The target was a cysteine desulfurase from Aerococcus, or possibly one domain of it.

Target sequence: MAYPKTAKLPGGAKVYQLHPDCKKYSLRDYHFAETKSGNFQYDQEVKPDFASARSVRLKITVDKELTGLKMNVTNQKGLKTVNVFKSDGMADFVEALDFILADMEKYQIIQVVSD

Starting nanobody (VHH) sequence: ELQLVESGGGLVQAGGSLTVSCAASGDTSSIDAMGWSRQAPGKERELVAEIMGPYPLFYADTVKGRFTISRDNAKNTLYLQMNSLKPEDTAMYYCAAKRRLPGGHVPRHWGQGTQVTVSG

Here is the predicted structure of the unmutated complex.
């Protein structure tokens, strides 16, 4: 199955795709781990500040041919998809996720689709 | 020129806690991210944690849940709070700063390191 060309965070409005200049070294430099299938996975806990007991996980997988990506946000244990945009108490998570994803854009990992 | 000075290392018993810190001075205006790496004798250097602004970007699997990276921007100081320390955490801990350069890899600037030794 091919990876989709575009992806969104669960419940999010922004549509992302892989940056056209993304390279395998770009993914490695941004802490993506190469899987045994040759795909690349980012899987990190995200907190609204470093002292928070609450967290979600940001998961991004890129296929080995760098043609597409998948994105998800899960609970801390990685078991349940979380929509940070729907819950009243999660605006801090939205801010943290937007900041991290904007930094991934600067590192030429992803880009927002202009349409 | 950018200078990074680590401090706070020392000897601690297994199960104990320790905070190391890194003061940044000089040309700090182009720093994108800061982080901690560690190197035990005879082993490769391992990235431990990285933070950008108030947001941690990375923790190594070996330290998740035990270590917390933080930054005080007013003092240009980076911290690593290490809890539930194990003998395997014994290493020289290096502060690093990463500068953004167009189009790719960004070189890190390193401090001289601070030794953490976990006995038991």
């Amino acid at each position: 199955m091919a990876y989709p060309k575009t992806a969104k965070l669960p419940g999010g409005a922004k549509v992302y795709q892989l940056h056209p200049d993304c390279k395998k070294y770009s993914l490695r430099d941004y802490h993506f781990a190469e899987t045994k299938s040759g795909n690349f996975q980012y899987d990190q806990e995200v907190k609204p500040d470093f002292a928070s007991a609450r967290s979600v996980r940001l998961k991004i997988t890129v296929d080995k041919e760098l043609t597409g990506l998948k994105m998800n946000v899960t609970n801390q244990k990685g078991l349940k998809t979380v929509n940070v945009f729907k819950s009243d108490g999660m605006a801090d998570f939205v801010e943290a996720l937007d900041f991290i994803l904007a930094d991934m854009e600067k590192y030429q990992i992803i880009q927002v689709v202009s349409d | 020129e950018l200078q990074l000075v680590e401090s706070g290392g020392g000897l601690v018993q297994a199960g104990g806690s320790l905070t190391v810190s890194c003061a940044a001075s000089g040309d700090t205006s182009s720093i994108d991210a800061m982080g901690w790496s560690r190197q035990a004798p005879g082993k490769e250097r391992e990235l431990v944690a990285e933070i950008m602004g108030p947001y941690p970007l990375f923790y190594a699997d070996t330290v998740k849940g035990r270590f917390t990276i933080s930054r005080d921007n007013a003092k240009n100081t980076l911290y690593l709070q290490m809890n539930s320390l194990k003998p395997e955490d014994t290493a020289m801990y290096y502060c690093a700063a990463k500068r953004r350069l167009p189009g790719g890899h960004v070189p890190r600037h390193w401090g001289q390191g601070t030794q953490v030794t976990v006995s038991g």

The site on the target combined a helical surface, including Ala96, Phe99, Ile100, Asp103, Lys106 and Tyr107, with the segment from Asp29 to His31 and a strand and loop from Tyr42 to Phe50. Numbering is sequential along each chain and follows no antibody scheme.

The starting binder engaged the site mainly through CDR2, while CDR3 reached target Lys106 and Tyr107. Each mutant was built on, and compared with, the best design so far, called the template. All structures and effects on binding were computed, not measured in an experiment.

## Mutant 1: D32I and L57E

After D32I and L57E, the modelled interface was plausibly far less stable. In the template, CDR1 Asp32 only grazed target Tyr107, while CDR2 Leu57 lay against target Ile100 and made a backbone hydrogen bond to target Tyr42. The mutant could not be placed reliably. A carboxylate beside that isoleucine may have been costly, but neither swap was tested alone.

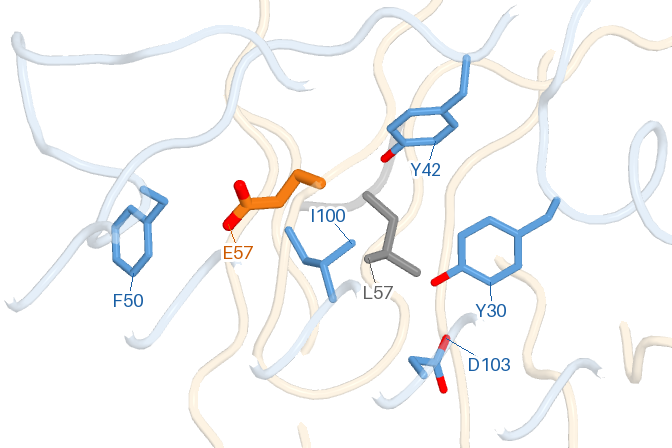
L57E, overlaid on the template's pose, with the old side chain gray, the new one orange, and target Tyr30, Tyr42, Phe50, Ile100 and Asp103 blue. Throughout, dashed lines are the polar contacts of just the one model drawn; the text counts only contacts that most of the models share.

## Mutant 2: D32F and G103T

Predicted affinity following D32F and G103T turned out much lower. Binder Asp32 had brushed target Tyr107, and CDR3 Gly103 had brushed target Tyr25. No dependable pose emerged, and such light contacts did not explain so large a loss.

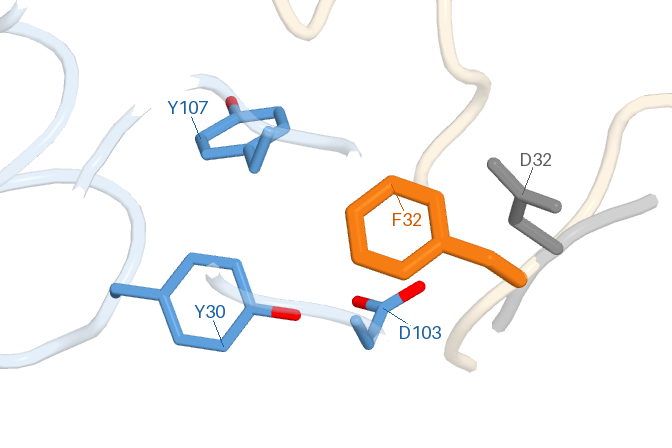
D32F with target Tyr30, Asp103 and Tyr107.

## Mutant 3: L57I and K98Q

With L57I and K98Q, the predicted complex was likely tighter than the template's. Binder Ile57 kept the backbone bond to target Tyr42 and the contact with Ile100, and also reached target Tyr30 and His31. In CDR3, Gln98 barely met target Tyr107, where the lysine had rested.

Elsewhere, binder Asp32 gained a salt bridge to target Lys106, and binder Pro54 and Tyr55 settled against target Phe99 and Ile100, respectively. The branched isoleucine may have seated CDR2 better, though its share was not isolated. Both swaps were carried forward.

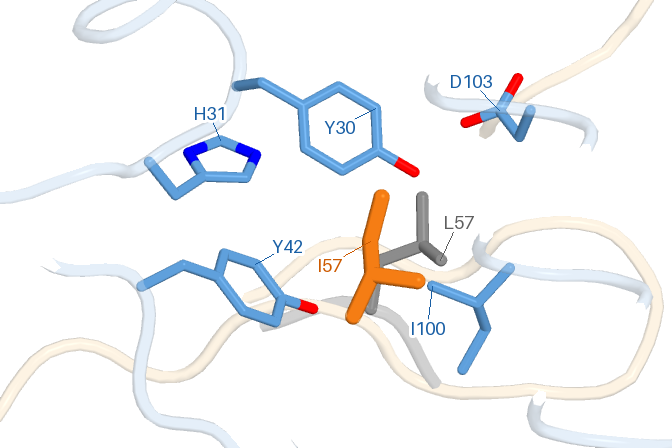
L57I with target Tyr30, His31, Tyr42, Ile100 and Asp103.

## Mutant 4: P56G and L101V

P56G and L101V left the computed interface plausibly much less stable. CDR2 Pro56 had only skimmed target Glu45, as CDR3 Leu101 had target Lys106 and Tyr107. The mutant had no trustworthy pose. Exchanging rigid proline for glycine might have loosened CDR2, but the contacts themselves offered little explanation.

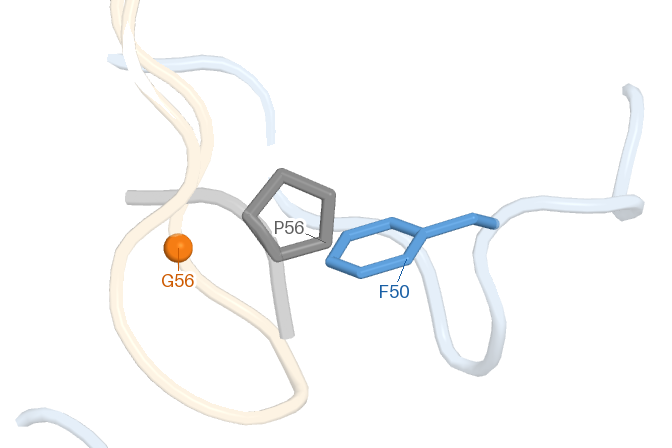
P56G with target Phe50.

## Mutant 5: H105R

Computed affinity following H105R turned out higher. CDR3 His105 had leaned on target Tyr25, and arginine kept that contact while adding a salt bridge to target Asp29. Its longer, positively charged side chain probably accounted for the gain in this pose. The swap joined the template.

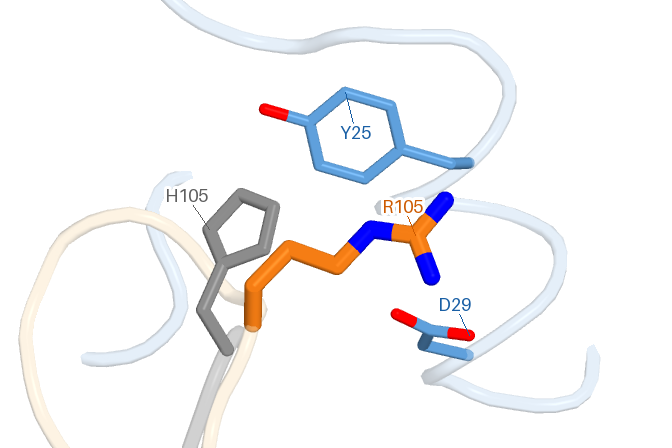
H105R with target Tyr25 and Asp29.

## Mutant 6: Y55M and P102Q

The modelled complex bearing Y55M and P102Q was likely far looser. CDR2 Tyr55 had covered target Ala96, Phe99 and Ile100, and CDR3 Pro102 had sat against target Gln108. No reliable arrangement was found for the mutant. Losing either a broad ring on that nonpolar patch or a proline's restraint on CDR3 could have been responsible.

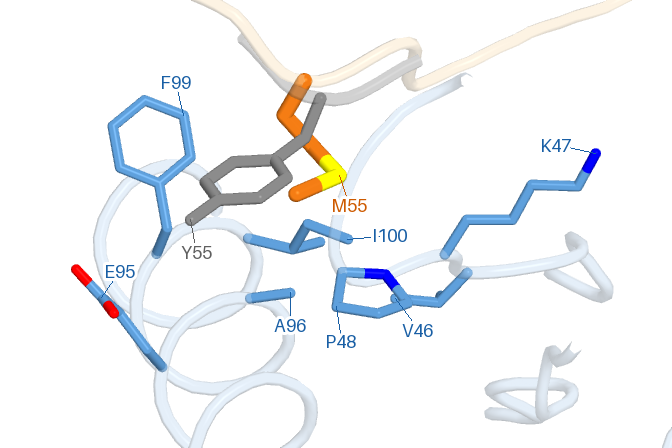
Y55M with target Lys47, Pro48, Ala96, Phe99 and Ile100.

## Mutant 7: I57N and Y59P

After I57N and Y59P, both in CDR2, the interface was predicted to be far less stable. Binder Ile57 had contacted target Tyr30 and Ile100 and made a backbone hydrogen bond to Tyr42, while binder Tyr59 had made one to target Gln44. The mutant's pose was uncertain. Asparagine is polar for such surroundings, and proline restricts the backbone and lacks an amide hydrogen, so either swap could have hurt.

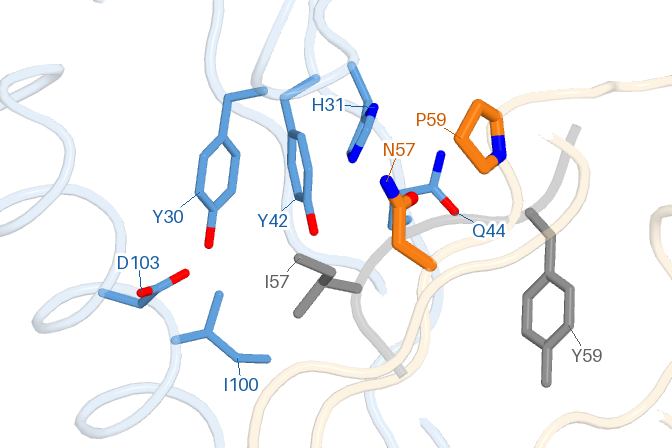
I57N and Y59P, overlaid on the template's pose, with target Tyr30, Tyr42, Gln44 and Ile100.

## Mutant 8: P56V and R100L

Predicted affinity with P56V and R100L came out higher. Where binder Pro56 had hardly reached target Glu45, valine fitted against target Gln44 and Ile100. CDR3 Leu100 kept the arginine's packing with target Lys106 and Tyr107 but gave up its contact and salt bridge with Asp103.

The pose shifted. Binder Ile51 met target Phe50, and binder Asp32 traded its bridge to target Lys106 for a hydrogen bond to Tyr107, approaching the like-charged Asp103. Binder Met52 left target Asp103, and binder Ile57 left target Tyr30. New nonpolar packing may have outweighed these losses. Both swaps were kept.

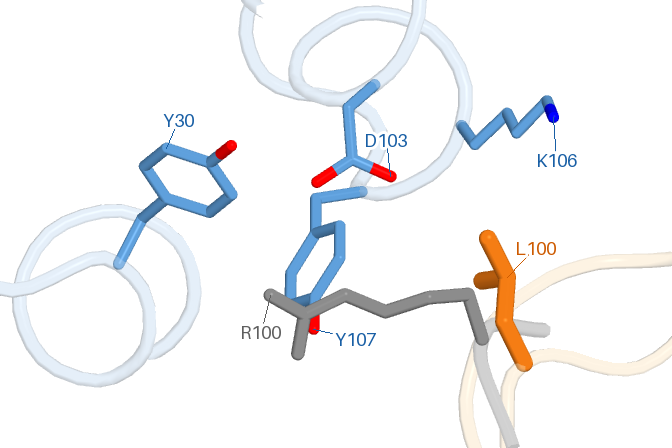
R100L with target Tyr30, Asp103, Lys106 and Tyr107.

## Mutant 9: I51V and Y55I

With I51V and Y55I, the computed complex was likely much looser. CDR2 Ile51 had rested on target Phe50. Binder Tyr55 had spanned target Pro48, Ala96 and Phe99, with a backbone-to-backbone hydrogen bond to target Lys47. The mutant found no convincing pose, perhaps because the smaller side chains could not fill the same space.

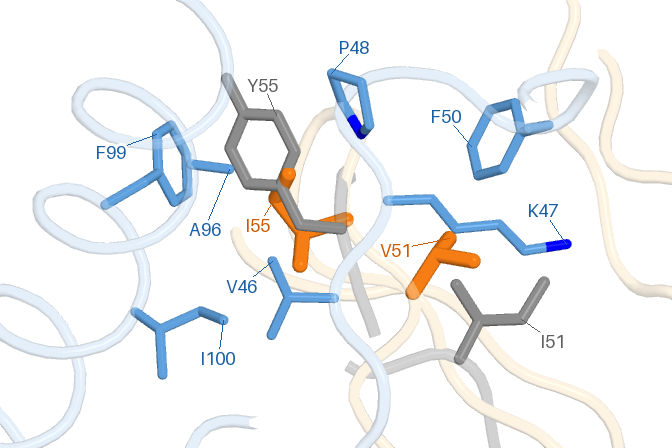
Y55I and I51V with target Lys47, Pro48, Phe50, Ala96 and Phe99.

## Mutant 10: F58H

The modelled interface after F58H was plausibly far less stable. CDR2 Phe58 had lain against target His31, whereas histidine contacted and hydrogen-bonded to target Gln44. Binder Glu50 gained packing with target His31, and binder Arg105 with target Tyr25. These additions apparently could not replace a nonpolar ring against the target histidine.

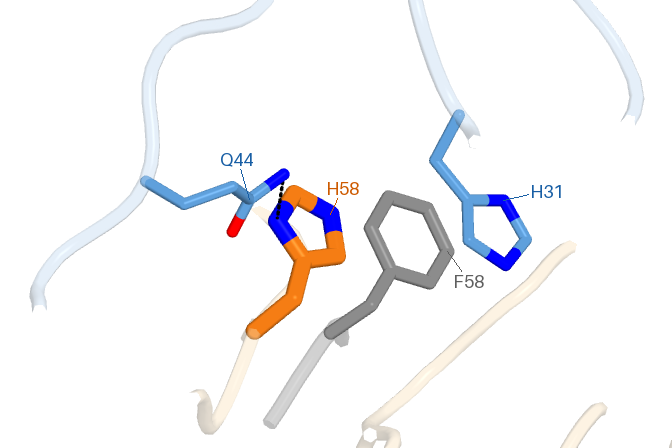
F58H with target His31 and Gln44.

## Mutant 11: Y55W and L100E

Computed affinity following Y55W and L100E turned out far lower. Binder Tyr55 had fitted among target Pro48, Ala96 and Phe99 while bonding to the Lys47 backbone, and binder Leu100 had met target Lys106 and Tyr107. The mutant could not be positioned with confidence. Tryptophan may have been too bulky, or glutamate unwelcome near target Asp103.

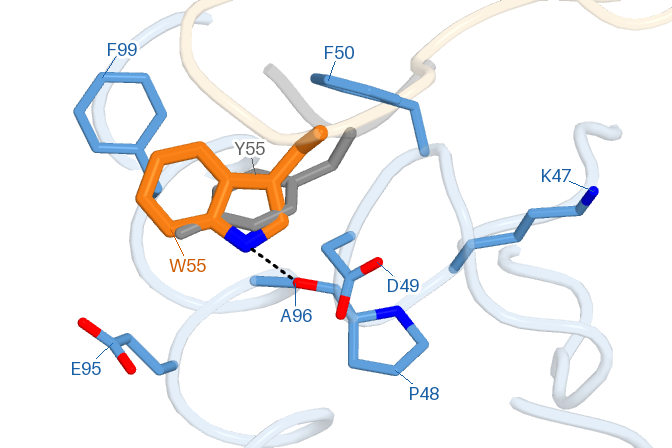
Y55W with target Lys47, Pro48, Phe50, Ala96 and Phe99.

## Mutant 12: D32A and L101I

The predicted complex bearing D32A and L101I was likely looser. Binder Ala32 only grazed target Asp103, removing the clash of like charges but also the aspartate's hydrogen bond and packing with target Tyr107. Neither residue at binder position 101 held a steady contact.

Binder Pro54 left target Phe99 and bonded to the Phe50 backbone, binder Met52 lost target His31, and binder Arg105 gained target Tyr25. The aspartate's contacts may have been worth more than the repulsion cost, although the second swap left this uncertain.

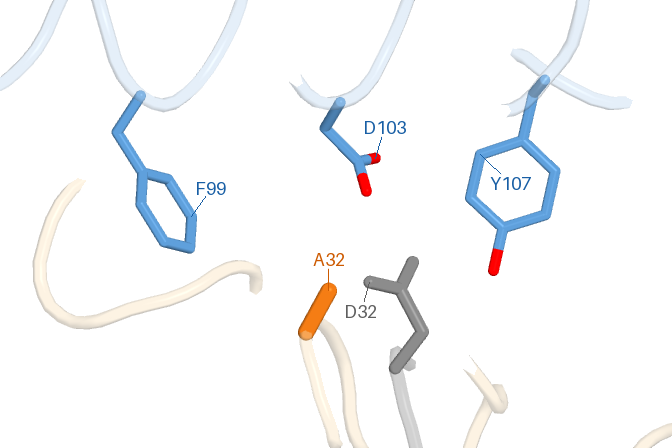
D32A with target Phe99, Asp103 and Tyr107.

## Mutant 13: Y55M

After Y55M alone, the computed interface was plausibly much less stable. Binder Tyr55 had tied the target's Lys47 and Pro48 loop to helical Ala96 and Phe99, and methionine gave no credible pose. Here the loss belonged to a single swap, suggesting that the position needed tyrosine's shape as well as its nonpolar surface.

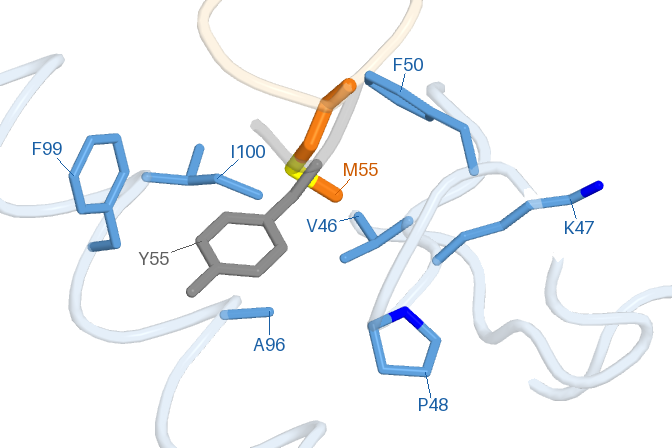
Y55M, overlaid on the template's pose, with target Lys47, Pro48, Ala96, Phe99 and Ile100.

## Mutant 14: Q98K and R105K

Predicted affinity following Q98K and R105K turned out higher. Binder Gln98 had scarcely touched target Tyr107, while the restored lysine hydrogen-bonded to the backbone of target Asp29. Binder Arg105 no longer had a steady contact, and Lys105 made none. The new bond was a plausible cause, and since the starting lysine had lacked it, it may have depended on the shifted pose. Both swaps entered the template.

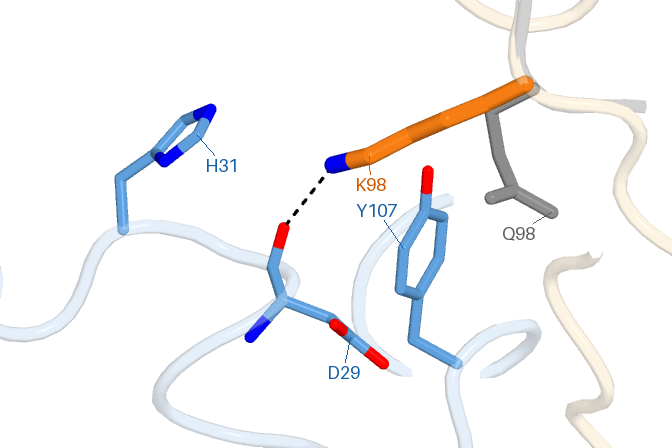
Q98K with target Asp29, His31 and Tyr107.

## Mutant 15: V56T and L100V

With V56T and L100V, the modelled complex was likely tighter. Binder Thr56 kept the valine's contact with target Ile100 and exchanged Gln44 for Val46. Binder Val100, like leucine, lay against target Lys106 and Tyr107.

Binder Tyr55 regained target Ile100, and binder Asp32 recovered its salt bridge to target Lys106 while losing its hydrogen bond to Tyr107. Compact, branched side chains may have allowed a closer fit, though neither swap could be credited alone. Both were carried forward.

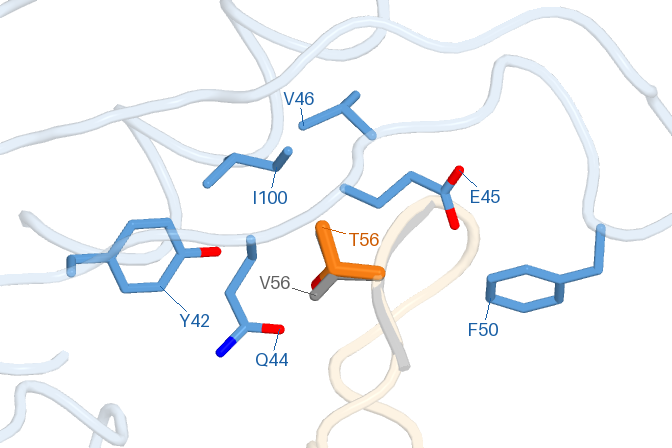
V56T with target Gln44, Val46, Phe50 and Ile100.

## Mutant 16: K98R and V100L

The predicted interface after K98R and V100L was plausibly less stable. Binder Arg98 kept the bond to the target Asp29 backbone but lost the lysine's packing with target Tyr107. Binder Leu100 retained target Tyr107 and moved from Lys106 to Tyr30. Binder Asp32 again traded its bridge to target Lys106 for a hydrogen bond to Tyr107. The larger side chains may have disturbed this cluster, and neither was kept.

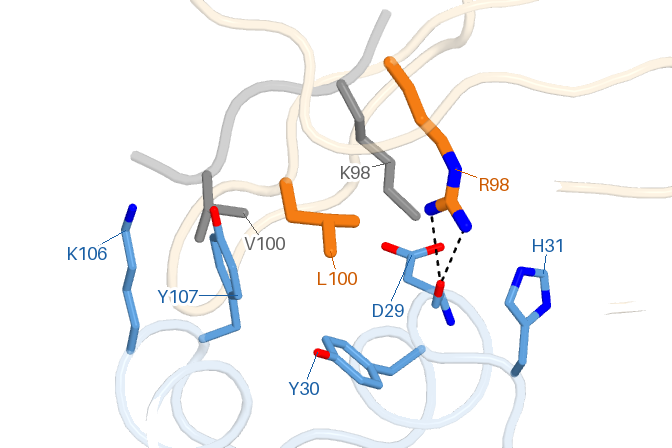
V100L and K98R with target Asp29, Tyr30, His31, Lys106 and Tyr107.

## The resulting design

Mutant 15 was the best overall, with far better predicted binding than the start. Its net swaps were P56T, L57I, R100V and H105K.

Final sequence: ELQLVESGGGLVQAGGSLTVSCAASGDTSSIDAMGWSRQAPGKERELVAEIMGPYTIFYADTVKGRFTISRDNAKNTLYLQMNSLKPEDTAMYYCAAKRVLPGGKVPRHWGQGTQVTVSG

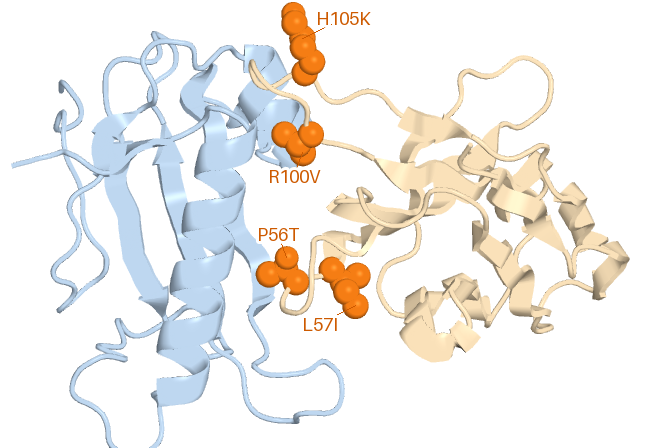
The final complex, with the target pale blue, the binder pale orange and side chains that differ from the start as orange spheres.

## What the predictions favored

CDR2 carried most of the interface. The predictions favored binder Tyr55 against target Pro48, Ala96, Phe99 and Ile100, and binder Phe58 against target His31. Between them, branched side chains did best, with binder Thr56 on target Val46 and Ile100, and binder Ile57 ending up on target Phe50, as did binder Ile51. Binder Glu50, Met52 and Pro54 also made contacts but were never varied.

Around target Lys106 and Tyr107, the preferred binder combination was an acidic Asp32 for the salt bridge, a compact nonpolar Val100, and a Lys98 that also reached the target Asp29 backbone. Arginine at binder position 105 helped in an earlier pose, but its salt bridge did not last.

The clearest swaps to avoid were Y55M and F58H, each of which sharply weakened predicted binding on its own. Paired swaps gave weaker evidence against isoleucine or tryptophan at binder position 55, glycine at 56, polar or charged residues at 57, proline at 59, glutamate at 100, and replacing Asp32.